# An antibody Fv against colicin E3

The target was colicin E3: MTYIPPPATLAAFPRAVPAKRKTRVSGGGLLKRWKDDEFIYEWDTLHGKVEKYSKKGKHLGEFDPDTGKQTKQADSSRSIEP

The starting Fv, with its heavy chain (HC) and light chain (LC) each numbered sequentially, was: VH: QVQLQQSRAELARPGASVKMSCKASGYTFTDYVIQWVKQRPGQALEWIGYIIPGTGYTKNNQKFKDKATLTADKSSSTAYMQLSSLTSDDSAVYYCARYDESSEYWGQGTTLTVSS VL: DIVLTQSPAILSVTPGDSVSLSCRASQSVFDDLHWYQQRSHESPRLLITYVDELQSGIPSRFSGNGSGTDFTLNINSVETEDFGMYFCQQRFDAPYTFGGGTKLEIK

Modelled complex:
């Protein structure tokens, strides 16, 4: 079981700032969250990637935190509380 | 302890420019957003915009796009707001504030008086 | 821009009264709604963030509720230090607008 801790900042998303955590993980606690004026970002502790969401919480894909390249496509069944 | 110390009151003439400062202490300057707010006497608060000091990225209220320029100096932990082409409508108290996901700290305000 | 409408504009009360201040948004801001107090000649002070999260050092007589477009700040048993202006702010969509304010004054 891999746990990759979140970075303090997202190098590839320089407009993102820390935001209120809302998404629970199994085993307790809340995922690290950032936001900017367009998107919400949550840390994927399993893969060391960033999950990107619209302002209304709709999943837009998984992205590399250092390069900004998309690593998984959007999943329309996934959403978060904004 | 977190502090935002704003520059002293300004008196200016119409058409001039002023640059106010907001010096931060007690925290890592580049980890937090600095927002700027205007309040004319007896009136509501008006959001001007914010700056992310670590990158220099700004987001401005469109109303202030050509009026207010937000900058930051990481080495002095100081945020700045320049107001240009001053008119009497710019006479107000201007606040800087640091906010994050759960907390917020305000400067004491800088009063600008624009008179001919 | 998201417009926040606060009512009433002025609320005149006697210390010990309990009051509710309203903030309505022109579109949903989810829970990104925050309340400020401003006493005369002072900087604004954050009272409540995210609708109902009371800030450290703020008395428990202050509380908030609501969601989406309709929000309330409650003050249970107003004290003399509570008189002043109260503003709501949304931070869901820039510009992060404030309401017009409610003045809480002594009757």
């Amino acid at each position: 079981m891999t746990y990759i801790p979140p970075p303090a900042t997202l190098a590839a998303f320089p407009r993102a700032v820390p935001a209120k955590r809302k998404t629970r993980v199994s085993g307790g606690g809340l995922l690290k969250r950032w936001k900017d004026d367009e998107f919400i970002y949550e840390w994927d502790t399993l893969h060391g990637k960033v999950e990107k969401y619209s302002k209304k919480g709709k999943h837009l894909g998984e992205f590399d935190p250092d390069t900004g390249k998309q690593t998984k496509q959007a999943d329309s069944s996934r959403s978060i509380e904004p | 302890q977190v502090q935002l110390q704003q520059s002293r009151a300004e008196l200016a003439r119409p058409g001039a420019s002023v640059k106010m400062s907001c010096k931060a202490s007690g925290y890592t300057f580049t980890d937090y957003v600095i927002q700027w707010v205007k309040q004319r006497p007896g009136q509501a608060l008006e959001w001007i915009g914010y700056i992310i000091p670590g990158t220099g990225y700004t987001k401005n209220n469109q109303k202030f796009k050509d009026k207010a320029t937000l900058t930051a100096d990481k080495s002095s932990s100081t945020a700045y707001m320049q107001l240009s082409s001053l008119t009497s409508d710019d006479s107000a108290v201007y606040y800087c504030a640091r906010y994050d996901e759960s907390s917020e700290y305000w400067g004491q305000g800088t009063t600008l008086t624009v008179s001919s | 821009d998201i417009v926040l409408t606060q009512s009433p504009a002025i609320l005149s009360v006697t210390p010990g009264d309990s009051v509710s201040l309203s903030c309505r948004a022109s579109q949903s801001v989810f829970d990104d709604l925050h309340w400020y107090q401003q006493r005369s000649h002072e900087s604004p002070r954050l009272l409540i963030t995210y609708v109902d999260e009371l800030q450290s050092g703020i008395p428990s007589r202050f509380s908030g509720n609501g969601s989406g477009t309709d929000f309330t700040l409650n003050i249970n048993s107003v004290e003399t230090e509570d008189f002043g202006m109260y503003f709501c702010q949304q931070r869901f969509d820039a510009p992060y607008t404030f309401g017009g304010g409610t003045k809480l004054e002594i009757k």

All structures were modelled rather than measured, so every effect on binding is a prediction.

## The heavy-chain loops and the light-chain rim

The first variant changed HC tyrosine 57 to phenylalanine, HC glutamate 101 to asparagine, LC tyrosine 50 to phenylalanine and LC aspartate 93 to glutamate. The modelled interface deteriorated sharply. In the starting design, HC Tyr57 lay against target Arg15 and hydrogen-bonded to Asp37, HC Glu101 rested on Ala19, LC Tyr50 lay against Lys20, and LC Asp93 paired with Lys55. Phenylalanine lacks the hydroxyl for the Asp37 bond, but the variant could not be placed reliably, leaving the cause uncertain.

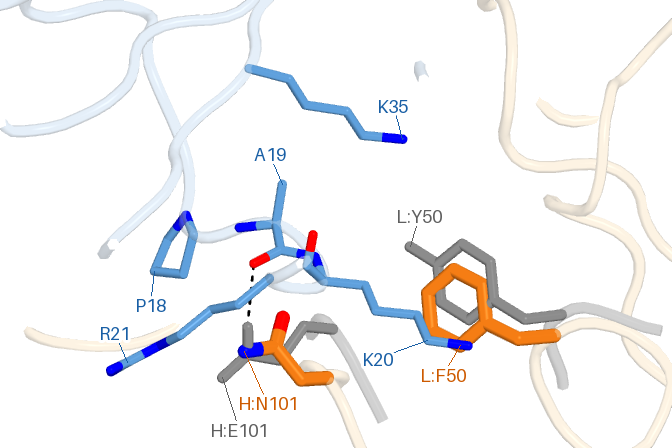
HC glutamate 101 to asparagine and LC tyrosine 50 to phenylalanine near target Ala19 and Lys20, with old side chains gray, new ones orange and target residues blue. Each close-up shows one of several predicted models, with close polar atoms joined by dashes; the text counts only contacts that most of the models share.

Mutating HC threonine 55 to isoleucine and LC phenylalanine 30 to tryptophan improved the modelled interface. Thr55, in CDR-H2, had touched target Pro14, whereas isoleucine also reached Arg15. LC Trp30 kept its predecessor's contact with target Pro82, although LC Arg91 lost a backbone hydrogen bond to Lys35. Larger nonpolar surfaces may suit these proline-containing patches, but neither mutation was tested alone. Both entered the baseline, the best design so far.

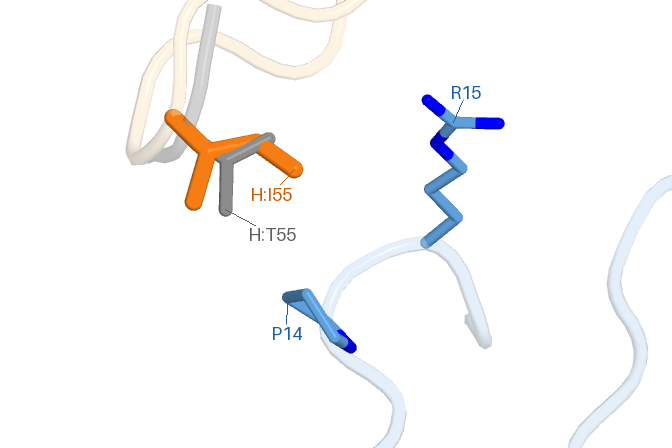
HC threonine 55 to isoleucine beside target Pro14 and Arg15.

With HC isoleucine 52 to leucine and LC tyrosine 50 to isoleucine, the modelled interface deteriorated greatly. Leu52 added target Val17 to the existing Arg15 contact, LC Ile50 reached Lys22 as well as Lys20, and HC Tyr57 gained a hydrogen bond to Arg15. These additions do not explain the result, and the baseline stood.

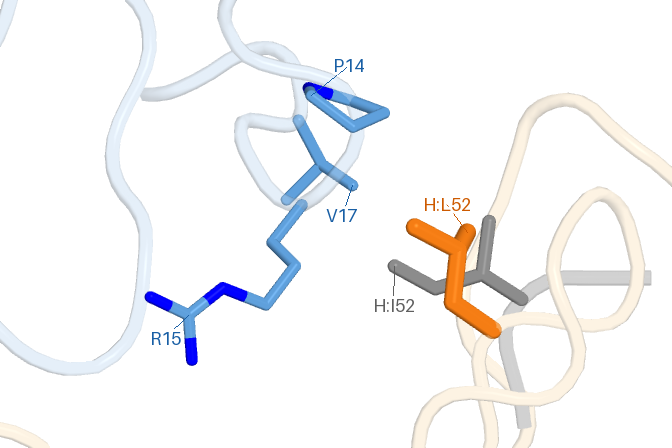
HC isoleucine 52 to leucine among target Pro14, Arg15 and Val17.

The next variant carried HC glutamate 101 to phenylalanine and LC glutamine 55 to glutamate, and the modelled interface improved. In CDR-H3, Glu101 had rested on target Pro18 and Ala19, and phenylalanine extended this contact to Lys20. A ring plausibly suits these largely nonpolar surfaces better than a carboxylate does. LC position 55 made no lasting contact in either form, though a contribution cannot be excluded. LC Trp30 also reached target Lys56. Both mutations were carried forward.

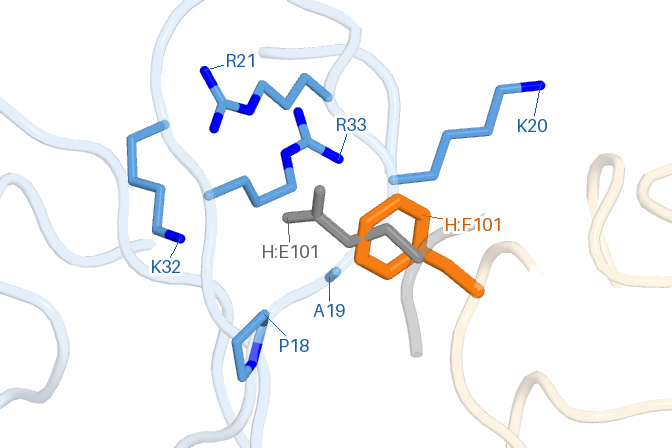
HC glutamate 101 to phenylalanine beside target Pro18, Ala19 and Lys20.

Combining HC isoleucine 52 to glutamate, HC tyrosine 57 to phenylalanine, LC glutamate 53 to aspartate and LC aspartate 93 to serine made the modelled interface deteriorate severely. No dependable binding geometry emerged. The mutations put a charge where Ile52 had met target Arg15, removed the hydroxyl that bonded to Asp37, shortened the partner of Lys20 and neutralized that of Lys55. Any of these could have mattered.

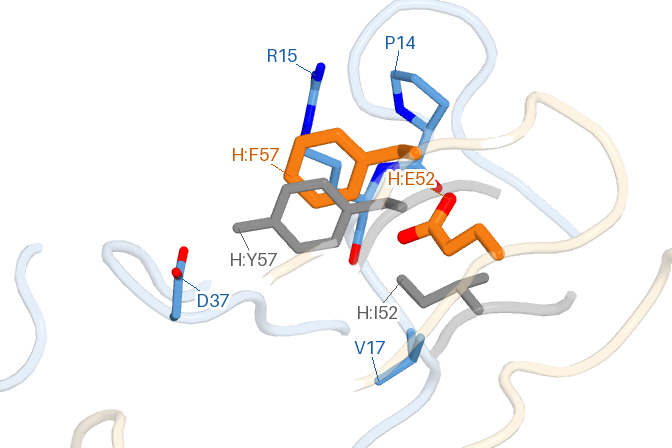
HC tyrosine 57 to phenylalanine and isoleucine 52 to glutamate near target Arg15 and Asp37.

## The CDR3 loops and their neighbours

HC serine 103 to leucine and glutamate 104 to glycine were combined with LC arginine 91 to methionine and tyrosine 96 to phenylalanine. The modelled interface improved. None of the original residues held a stable target contact, and among the replacements only Met91 grazed Lys35. Elsewhere, hydrogen bonds from HC Tyr50 to target Asp37 and from the LC Phe92 backbone to Lys55 reappeared, while the HC Lys59 salt bridge to Asp37 and the LC Trp30 contact with Lys56 lapsed. The benefit may have been indirect, through loop shape or the removal of a positive charge near Lys35. All four mutations joined the baseline.

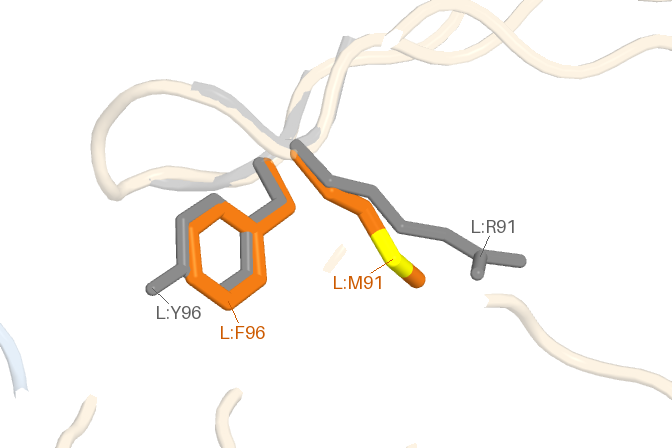
LC arginine 91 to methionine and tyrosine 96 to phenylalanine, with no target residue close enough to be drawn.

After HC isoleucine 52 to valine and HC tyrosine 99 to phenylalanine, the modelled interface deteriorated markedly. The shorter valine only brushed target Pro14 and Arg15, and HC Ile55 lost its Arg15 contact. Phe99 settled against Val17, where tyrosine had lightly touched Val17 and Lys35. New polar contacts formed elsewhere, but the LC Phe92 backbone bond was lost. Taken with the leucine and glutamate variants, this suggested that isoleucine's particular shape fits position 52.

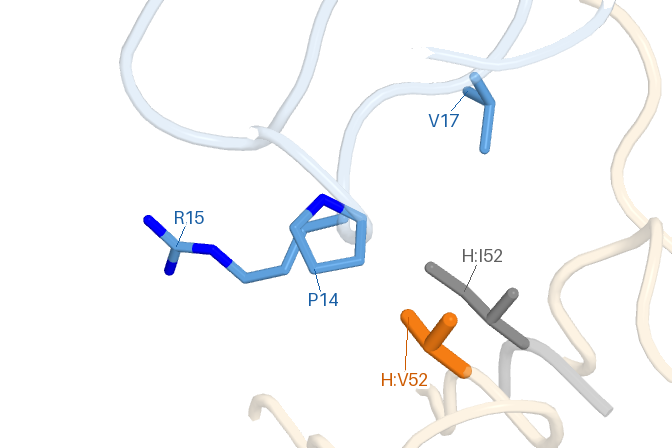
HC isoleucine 52 to valine near target Pro14, Arg15 and Val17.

Another variant joined HC phenylalanine 101 to tyrosine with LC aspartate 31 to tyrosine, tyrosine 50 to isoleucine and alanine 94 to isoleucine. The modelled interface deteriorated steeply, and the binding position became uncertain. LC Asp31 had paired with target Lys22, despite lying near the like-charged Glu81, and LC Ala94 had just reached Lys55. Losing that charge pair and adding bulk were possible causes, as were the altered side chains around Lys20.

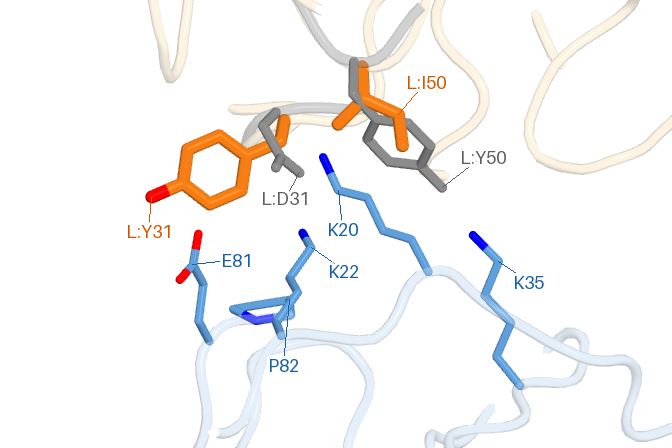
LC aspartate 31 to tyrosine and tyrosine 50 to isoleucine, overlaid on the baseline pose near target Lys20, Lys22 and Glu81.

## CDR-H2 around target Arg15 and Asp37

Changing HC tyrosine 50 to leucine, isoleucine 55 to valine and tyrosine 57 to phenylalanine, along with LC aspartate 31 to glutamate, caused a large deterioration of the modelled interface. Both tyrosine hydrogen bonds to target Asp37 disappeared, and Val55 kept Pro14 but no longer reached Arg15. LC Glu31 lost the Lys22 salt bridge while remaining near Glu81, so it retained only the unfavorable pairing. HC Lys59 regained its bridge to Asp37, evidently without compensating.

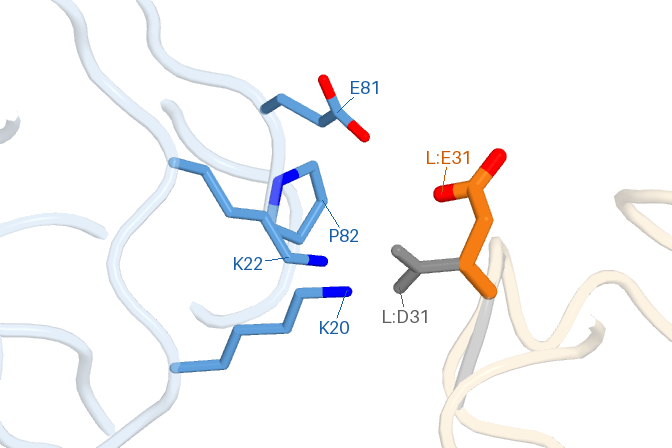
LC aspartate 31 to glutamate near target Lys22 and Glu81.

When HC tyrosine 57 to phenylalanine and tyrosine 99 to asparagine accompanied LC tyrosine 50 to histidine and glutamate 53 to glutamine, the modelled interface deteriorated, though less drastically. Phe57 stayed on target Arg15 without bonding to Asp37, and Asn99 gave up the light contacts with Val17 and Lys35. LC His50 still lay against Lys20, but neutral Gln53 could not maintain the salt bridge to it. Bridges from LC Asp31 to Lys20 and HC Lys59 to Asp37 appeared, and the baseline was nevertheless retained.

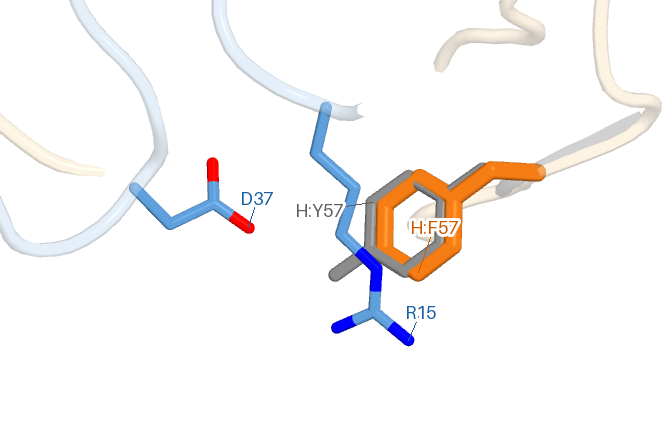
HC tyrosine 57 to phenylalanine beside target Arg15 and Asp37.

HC tyrosine 57 to tryptophan was paired with LC phenylalanine 92 to asparagine, and the modelled interface deteriorated substantially. Tryptophan preserved the contact with target Arg15 but not the hydrogen bond to Asp37, which again paired with HC Lys59. LC Asn92 only skimmed Lys55, losing both the ring's packing and the backbone bond. The phenylalanine side chain may have helped hold that backbone in place.

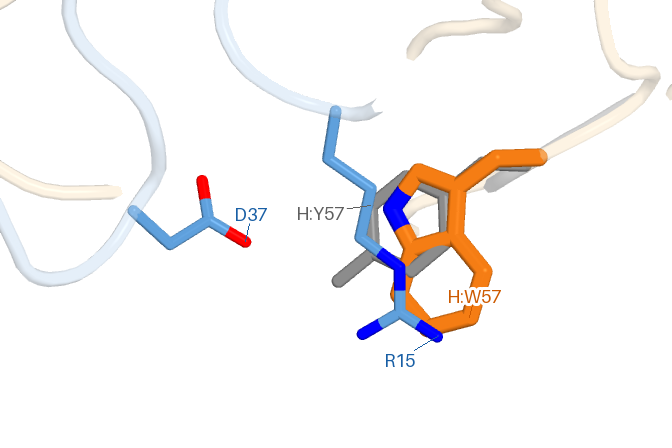
HC tyrosine 57 to tryptophan beside target Arg15 and Asp37.

Introducing HC tyrosine 50 to glutamate, tyrosine 57 to glutamate and phenylalanine 101 to glutamate, together with LC tyrosine 50 to aspartate, made the modelled interface deteriorate heavily. The complex had no reliable arrangement. Although the target site is rich in lysine, these acids replaced rings that had covered Arg15 and Pro18 to Lys20 or donated hydrogen bonds to Asp37. Repulsion from Asp37 probably added to the cost.

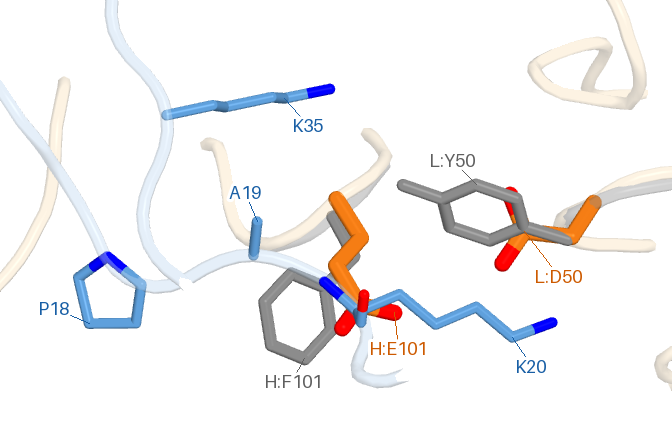
HC phenylalanine 101 to glutamate and LC tyrosine 50 to aspartate, overlaid on the baseline pose near target Pro18, Ala19 and Lys20.

A variant with HC tyrosine 57 to aspartate and LC methionine 91 to glutamate showed a pronounced deterioration of the modelled interface. Both acids found salt bridges, Asp57 with target Arg15 and Glu91 with Lys35, and further polar contacts formed nearby. However, the tyrosine's packing and Asp37 bond were gone, LC Asp32 lost its own bridge to Lys35, and the LC Phe92 backbone released Lys55. The new charge pairs seemed to displace existing interactions rather than add to them.

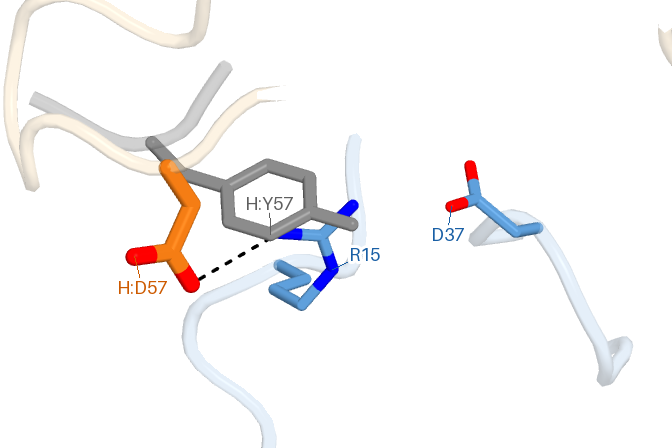
HC tyrosine 57 to aspartate between target Arg15 and Asp37.

## CDR-L2 around target Lys20

Mutating LC tyrosine 50 to glutamate and LC glutamate 53 to tryptophan led the modelled interface to deteriorate strongly. The ring and the acid had effectively traded places. Glu50 both touched target Lys20 and paired with it, whereas Trp53 made only glancing contact. Keeping a salt bridge was therefore insufficient, and the lysine appeared to favor a ring at position 50 with the acid at 53.

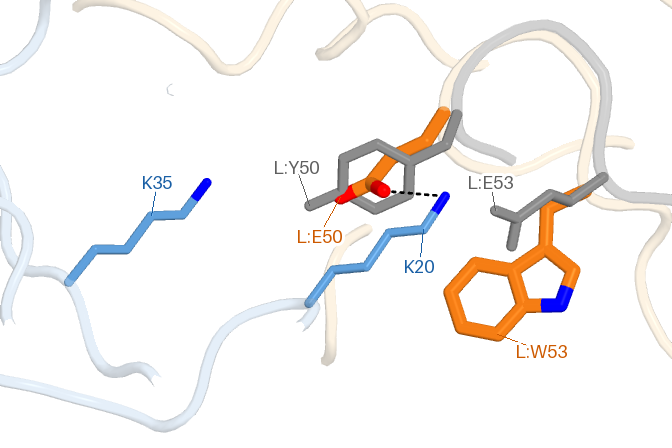
LC tyrosine 50 to glutamate and glutamate 53 to tryptophan near target Lys20 and Lys35.

With HC isoleucine 55 to valine and LC tyrosine 50 to arginine, the modelled interface again deteriorated sharply. The Fv could not be positioned with confidence. Valine offers less surface to target Pro14 and Arg15, while arginine puts a positive charge where the tyrosine had met Lys20, making repulsion plausible.

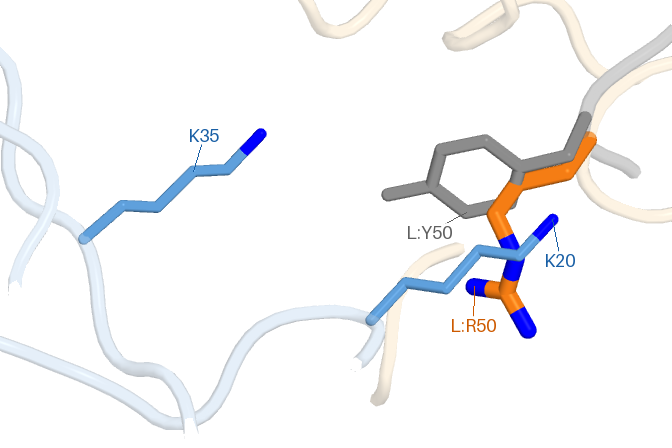
LC tyrosine 50 to arginine near target Lys20 and Lys35.

HC valine 33 to proline and tyrosine 99 to phenylalanine, combined with LC tyrosine 50 to arginine and aspartate 93 to isoleucine, produced a severe deterioration of the modelled interface. No trustworthy placement was found. Both HC residues had lightly touched target Val17, and proline may have distorted CDR-H1. The LC mutations added positive charge near Lys20 and removed the acid paired with Lys55, though their separate effects were unresolved.

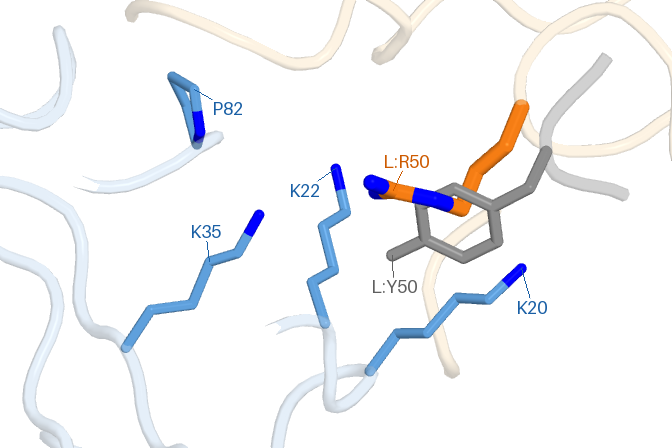
LC tyrosine 50 to arginine near target Lys20, Lys22 and Lys35.

## The interface as a whole

The best design carried HC Ile55, Phe101, Leu103 and Gly104, with LC Trp30, Glu55, Met91 and Phe96. Its modelled interface was confidently placed and greatly improved over the start.

Its sequence was: VH: QVQLQQSRAELARPGASVKMSCKASGYTFTDYVIQWVKQRPGQALEWIGYIIPGIGYTKNNQKFKDKATLTADKSSSTAYMQLSSLTSDDSAVYYCARYDFSLGYWGQGTTLTVSS VL: DIVLTQSPAILSVTPGDSVSLSCRASQSVWDDLHWYQQRSHESPRLLITYVDELESGIPSRFSGNGSGTDFTLNINSVETEDFGMYFCQQMFDAPFTFGGGTKLEIK

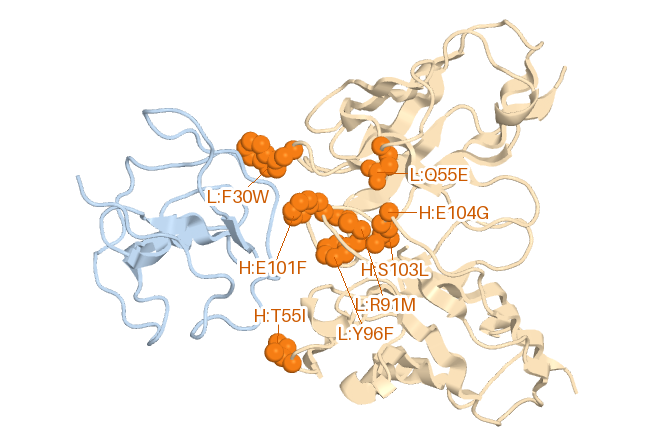
The final complex, with the target pale blue, the binder pale orange and side chains that differ from the start as orange spheres.

On the heavy chain, the predictions favor isoleucines at 52 and 55 against target Arg15, with Ile55 also covering Pro14, and phenylalanine at 101 across Pro18 to Lys20. They favor tyrosines at 50 and 57, whose hydroxyls bond to Asp37, with Lys59 alongside. On the light chain, they favor rings at 30, 50 and 92 against target Pro82, Lys20 and Lys55 respectively. Acids belong at LC 31, 32, 53 and 93, pairing with Lys22, Lys35, Lys20 and Lys55 in that order, while neutral methionine appears suitable at LC 91.

The predictions argue against shortening the CDR-H2 isoleucines, placing a positive charge beside Lys20, or exchanging interface rings for acids merely because the target site is basic. Every variant that replaced HC Tyr57 or LC Tyr50 fared worse. Because mutations always came in groups, these preferences remain inferences, but together they point to a binder that covers the target's nonpolar surfaces and keeps its existing polar partners in place.